# Fitting a minibinder to a halobacterial output domain

The surface this binder covers combines a short helical stretch with the exposed edge of a β-sheet, with hydrophobic side chains lying between them and charged ones around the rim. It belongs to a halobacterial output domain-containing protein from Halalkalicoccus.

Target sequence: MATDSHSNPIHAPLSEEPVALRYSMDADETACEAVCRAVATVEDCSVLELAPIGEVIDTDSLDALFSPSHRDERYHLTLRYAGYEVVLHGDEITVLPVS

Starting binder, 87 residues: SRRRRYLREFKRRFEEALKRPGASRLIVEIEIPGEEEETEEALRLPALIRIEAPAKDAKLLFKAAYKGIEKLEERGVPINVKITIIQ

Here is the predicted structure of the unmutated complex.
């Protein structure tokens, strides 16, 4: 039985809702890039097929808030994007289905 | 205390930045653990800042939040921040 290194089984509840994906941000990608990539993975599509993330958030501010030096778990953000609930905390992005 | 003053200033300026015609359902809560103690140990405990705002304010919210957080960090105020965008 093989496991996908980027897609892990749901292990720990962050809330009462099941987790669709846990995505670890690389130090050289922006938070906006990481969110788009995580959602595209869940949708099984290209990032280019998603609605622009800049329509739902200020991208410069999001990238600054979750810059690599700020991924130390002091900040927790929940937003809706592309039909999913997206949680950013530390260096991890959690994608949840909307209930 | 000095950190309490800075945190109250953060809340006031954040709420002012998000005041718009058409009323926003903005919630800003600040919890200061050990607030009644002013020991060095209590002052190291992070203040808990919780923000809930409607999706229509998300772009302005992130801009205001980052500016306020940057100022708190410059002043050495330990904080944990949770932001929830409500549909």
């Amino acid at each position: 039985m093989a496991t996908d290194s980027h897609s892990n089984p749901i292990h720990a509840p962050l809330s009462e809702e099941p987790v669709a994906l846990r995505y670890s941000m690389d130090a050289d990608e922006t938070a906006c890039e990481a969110v788009c990539r995580a959602v595209a993975t869940v949708e099984d599509c290209s990032v280019l097929e998603l609605a622009p993330i800049g329509e739902v958030i200020d991208t410069d501010s999001l990238d600054a808030l979750f810059s690599p030096s700020h991924r130390d778990e002091r900040y927790h953000l929940t937003l809706r994007y592309a039909g999913y609930e997206v949680v950013l905390h530390g260096d991890e992005i959690t994608v949840l289905p909307v209930s | 205390s000095r950190r309490r003053r800075y945190l109250r200033e953060f809340k006031r300026r954040f709420e002012e930045a998000l005041k718009r015609p058409g009323a926003s359902r903005l919630i800003v809560e600040i919890e200061i653990p050990g607030e009644e103690e002013e020991t060095e140990e209590a002052l190291r405990l992070p203040a808990l800042i919780r923000i809930e705002a409607p999706a229509k304010d998300a772009k302005l919210l992130f801009k205001a939040a980052y500016k306020g957080i940057e100022k708190l960090e410059e002043r050495g105020v330990p904080i944990n921040v949770k932001i929830t965008i409500i549909q």

The binder's third helix lies across target I57, A64, Y75 and L77, while its third strand pairs with the target backbone at R74, H76 and T78. All structures here, and all verdicts on binding, come from computation rather than measurement.

Each variant is compared with the template, the best design up to that point. Replacements are always in the binder.

## R8K + T84S

What happens when two side chains get a little smaller? R8, in the first helix, has no steady target contact, while T84, in the pairing strand, rests against target T78.

The pair is predicted to strengthen binding and becomes the template. K8 stays off the interface, and S84 only grazes T78, so the contacts do not explain the gain.

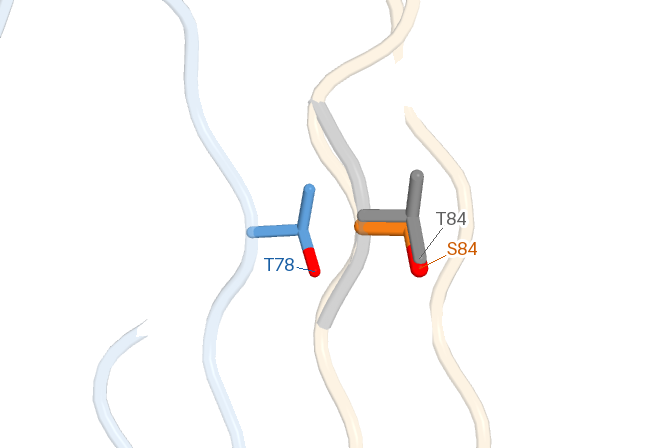
T84S beside target T78, with the old side chain in gray, the new one in orange and target residues in blue. Here and below, any dashes link polar atoms that lie close in one sampled model; the text follows the consensus of the predictions, so the two can differ.

## F14L + K63R

Does the kind of positive charge matter? K63, in the third helix, just brushes target D58 and S61. F14, in the first helix, is off the interface.

This variant is a better predicted binder, and both replacements are kept. R63 forms a salt bridge with D58, plausibly because arginine's broad guanidinium group meets the carboxylate more readily. L14 makes no contact but could also contribute.

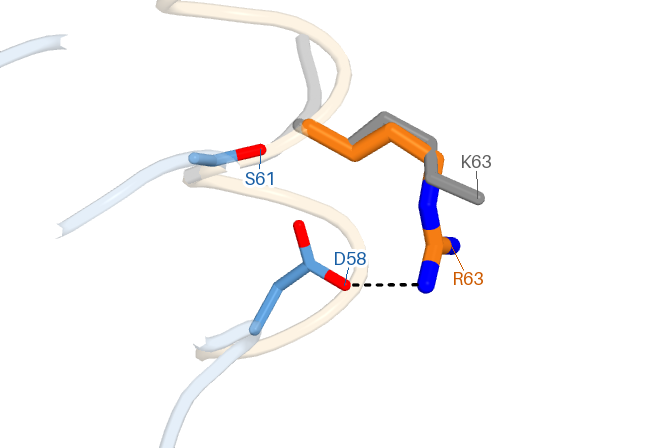
K63R with target D58 and S61.

## L18G + K82N

How do glycine in the first helix and asparagine in the strand fare? L18 makes no target contact, and K82 leans on target H76.

Together they are predicted to stabilize the complex, giving a new template. N82 still meets H76, and G18 touches nothing on the target. Elsewhere, binder R63, Y66 and I69 gain packing against target D58, S61 and L65 respectively, while binder K59 loses target E55. The third helix may be seated better, though neither replacement can be singled out.

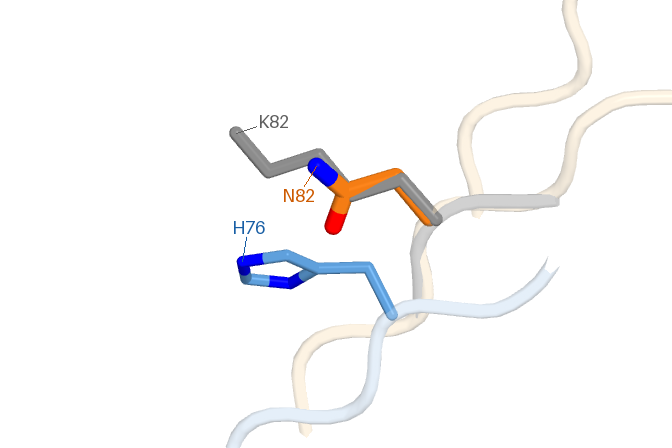
K82N with target H76.

## S84N + Q87K

What about the end of the chain? S84 skims target T78, and the terminal Q87 lies against target R80.

Predicted binding is much weaker. The binder sits differently, and neither new residue holds a contact. Placing lysine near R80 may cause charge repulsion.

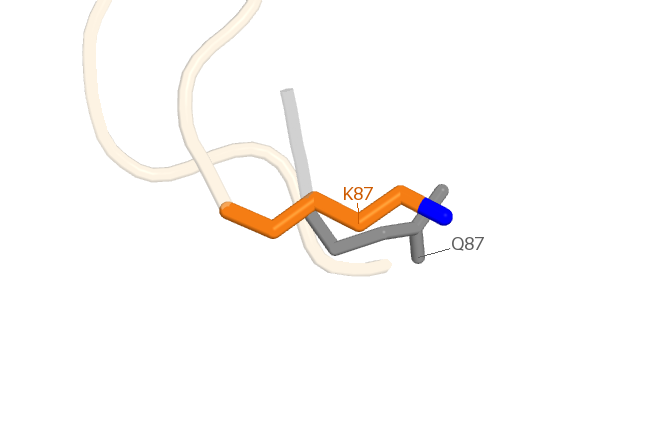
Close-up of binder Q87K.

## F62Y + R63L

How do neighboring helix positions respond to a polarity swap? F62 nestles among target I57, S61, L62, L65 and L77, and R63 bridges to target D58.

The replacements are predicted to impair binding severely. In an altered pose, Y62 has no steady contact and L63 merely brushes D58 and S61. A hydroxyl probably suits that greasy pocket poorly, and leucine cannot form a salt bridge.

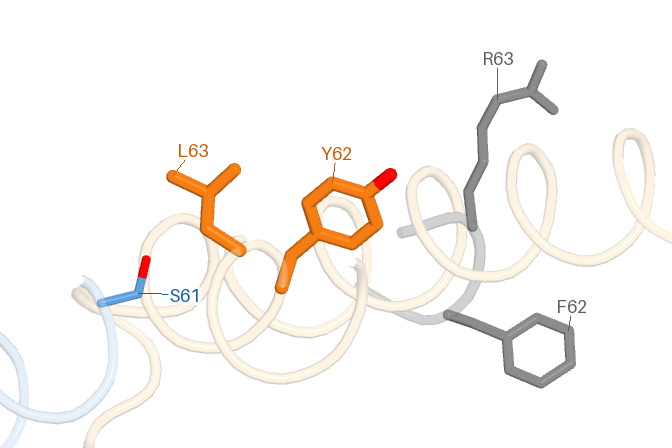
F62Y and R63L with target S61.

## Y66I + N82Q

What follows from a branched side chain in the helix and a longer amide in the strand? Y66 covers target S61, A64 and L65, while N82 touches target H76.

The result is a far poorer predicted binder. It docks differently, with both positions disengaged. Isoleucine may lack the ring's reach across the target helix.

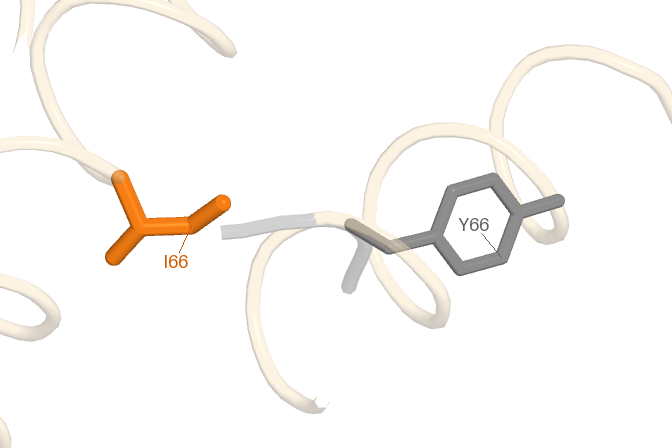
Close-up of binder Y66I.

## Y66G + I69Q

How much does the helix's hydrophobic face matter? Y66 rests on target S61, A64 and L65, and I69, a turn along, on target L65 and Y75.

This pair is predicted to destabilize the complex greatly. The pose changes and both positions lose their contacts. The likely cost is lost nonpolar packing, and glycine may also loosen the helix.

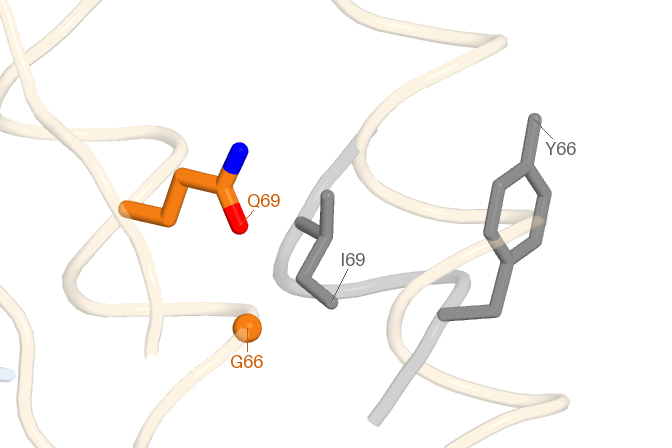
Close-up of binder Y66G and I69Q.

## R25N + L60A

Do residues outside the interface have a say? Neither R25, in a loop, nor L60, in the third helix, steadily touches the target.

Predicted binding is essentially unchanged, so the template stays. The new residues also make no contact, which probably explains the tolerance. Binder I85 picks up target I57 and L77 without clear benefit.

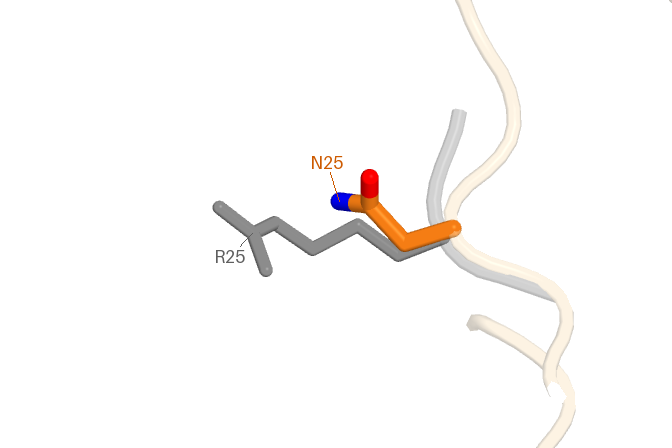
Close-up of binder R25N.

## E73L + N82G

What is the effect of removing two polar side chains? E73, in the third helix, forms a salt bridge with target R74 and hydrogen-bonds to target H70 and Y75. N82 sits against target H76.

The variant is predicted to weaken binding. Its pose differs, and neither position stays engaged. Leucine cannot reproduce the polar network, and glycine tends to favor strands less, so either could be responsible.

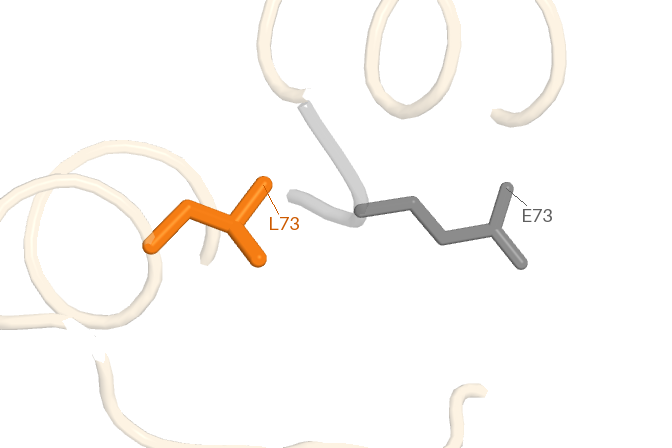
Close-up of binder E73L.

## R63Y + S84K

What if the positive charge moves from helix to strand? R63 pairs with target D58, and S84 lightly touches target T78.

Predicted binding drops sharply. With the binder repositioned, Y63 only grazes target S61 and K84 has no steady partner. Losing the charge opposite D58 is one plausible cause.

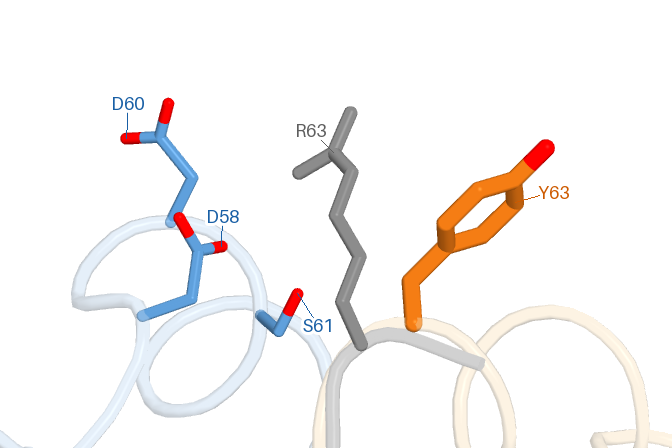
R63Y with target D58, D60 and S61.

## R63E + I85Y

How does a charge reversal combine with an added ring? R63 bridges to target D58. I85 pairs with the backbone of target T78 and packs against target L79.

These replacements are predicted to destabilize the complex markedly. The pose shifts, leaving E63 scarcely touching D58 and S61, and Y85 disengaged. Glutamate probably repels D58, and tyrosine may crowd the sheet edge.

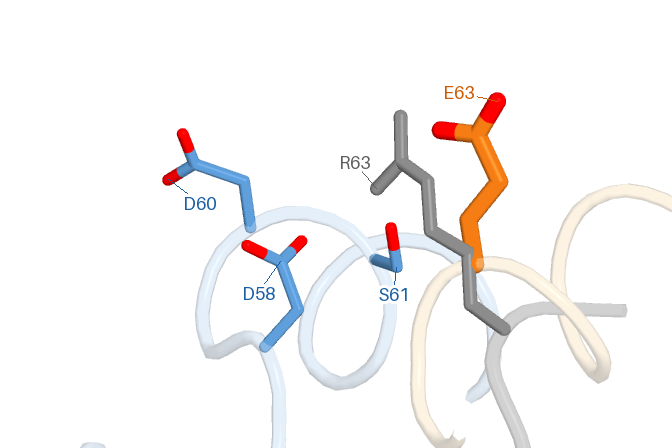
R63E with target D58, D60 and S61.

## Y66F + V81E

What comes of dropping a hydroxyl and adding an acid? Y66 lies over target S61, A64 and L65. V81 makes backbone hydrogen bonds with target R74 and H76 and packs against target Y75.

This is a much poorer predicted binder, docked differently and without steady contacts at either position. Glutamate likely suits the packing against Y75 badly, so phenylalanine's own effect remains unclear.

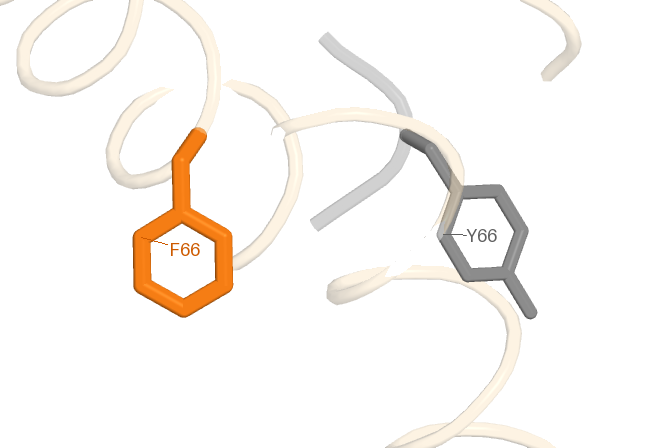
Close-up of binder Y66F.

## R63K + S84T

What happens when two starting residues return? In the template, R63 bridges to target D58 and S84 grazes target T78.

The reversal is predicted to impair binding. In a changed pose, K63 just brushes D58 and S61, and T84 has no steady contact. This fits the earlier gains, without showing which position matters more.

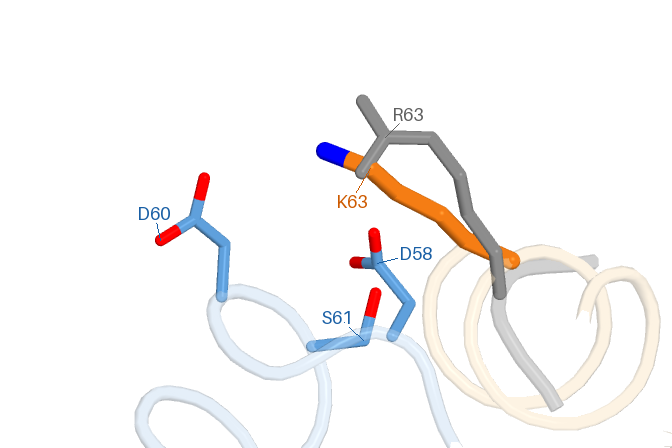
R63K with target D58, D60 and S61.

## R63K + G76K

How does that lysine fare alongside a loop replacement? R63 pairs with target D58, while binder G76, between the third helix and strand, has no target contact.

Binding is predicted to weaken greatly. The binder moves, K63 barely reaches D58 and S61, and K76 finds no partner. Glycine may allow a turn that aligns helix and strand, though that is an inference.

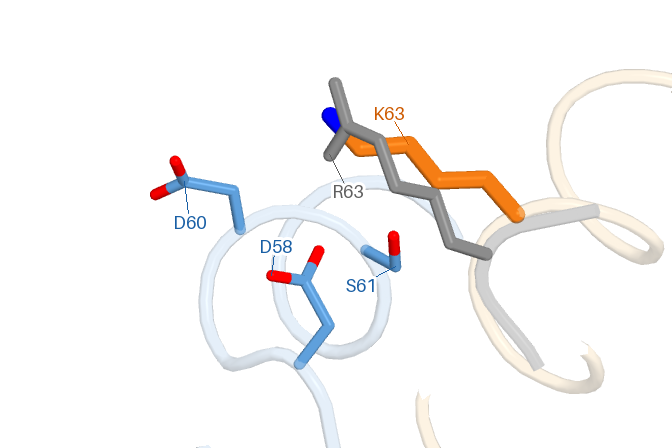
R63K near target D58, D60 and S61.

## V81L + I85V

Are the strand's aliphatic residues interchangeable? V81 packs against target Y75 and I85 against target L79, and both help pair the backbones.

The swap makes a far poorer predicted binder. Both positions lose contact in a different pose. Leucine gives up strand-friendly β-branching and valine shortens the reach, so exact shape may matter.

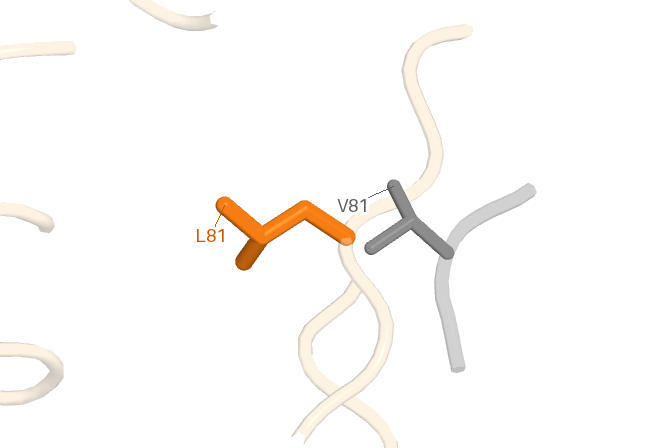
Close-up of binder V81L.

## F62W + V81S

What about enlarging one hydrophobic residue and making another small and polar? F62 fills the pocket around target I57, L62, L65 and L77, and V81 meets target Y75.

The complex is predicted to be much less stable. The binder lies differently, with neither new residue engaged. Tryptophan may overfill the pocket, while serine offers Y75 little nonpolar surface.

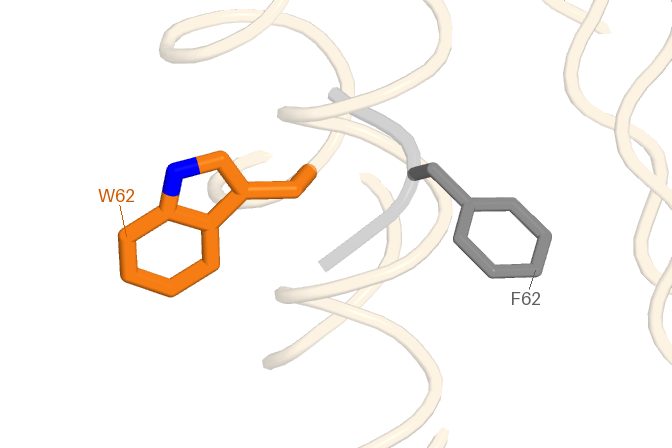
Close-up of binder F62W.

## G18A + R63K

What does lysine do when paired with alanine in the first helix? G18 is off the interface, and R63 bridges to target D58.

Predicted binding holds about level, and the template is retained. A18 makes no contact, K63 packs against D58 without a salt bridge, and binder I85 gains target L77. The bridge therefore seems dispensable in this setting, suggesting that the partner replacements contributed to the earlier losses with R63K.

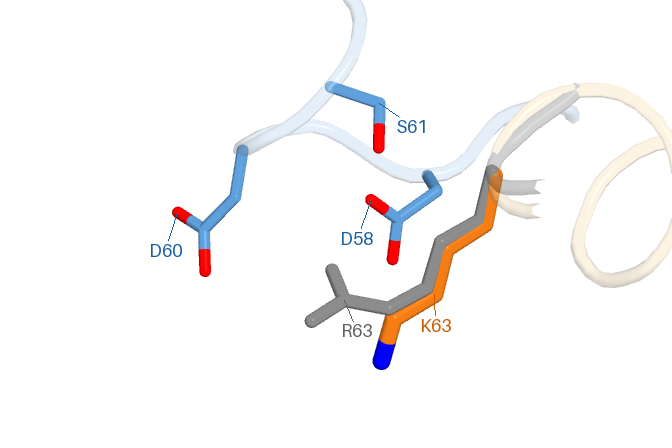
R63K beside target D58, D60 and S61.

## What this target wants

The best design carries R8K + F14L + L18G + K63R + K82N + T84S. It is a far better predicted binder than the start, with a confidently modelled interface.

Final sequence: SRRRRYLKEFKRRLEEAGKRPGASRLIVEIEIPGEEEETEEALRLPALIRIEAPAKDAKLLFRAAYKGIEKLEERGVPINVNISIIQ

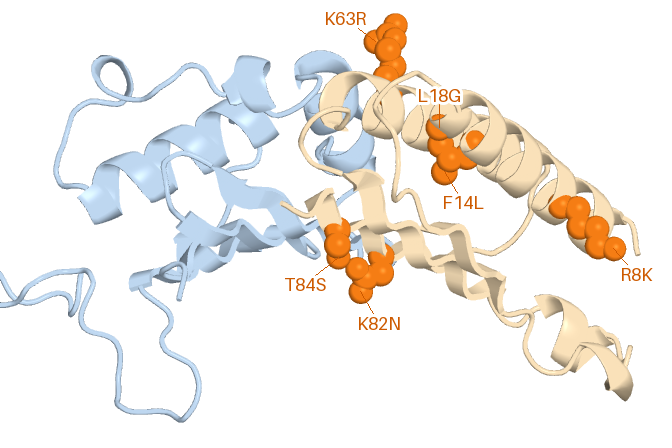
The final complex, with the target in pale blue, the binder in pale orange and side chains that differ from the start as orange spheres.

The predictions favor a hydrophobic helix face: binder F62 in the pocket around target I57, L62, L65 and L77, Y66 across the target helix, and I69 against target L65 and Y75. At the rim, they favor a positive residue at binder position 63 facing target D58, with arginine the safer choice, and binder E73 facing target R74. Binder K59 adds a hydrogen bond to the backbone of target G54.

Along the sheet edge, they favor β-branched V81, I83 and I85 in the binder, pairing backbones while packing on target Y75, L77 and L79. Small polar N82 and S84 fit between them, and Q87 meets target R80.

Since replacements came in pairs, individual blame is uncertain. Still, the predictions argue against larger rings at binder position 62, uncharged or acidic residues at 63, stripping the helix face, reshaping the strand's hydrophobic residues, and replacing the loop glycine at 76.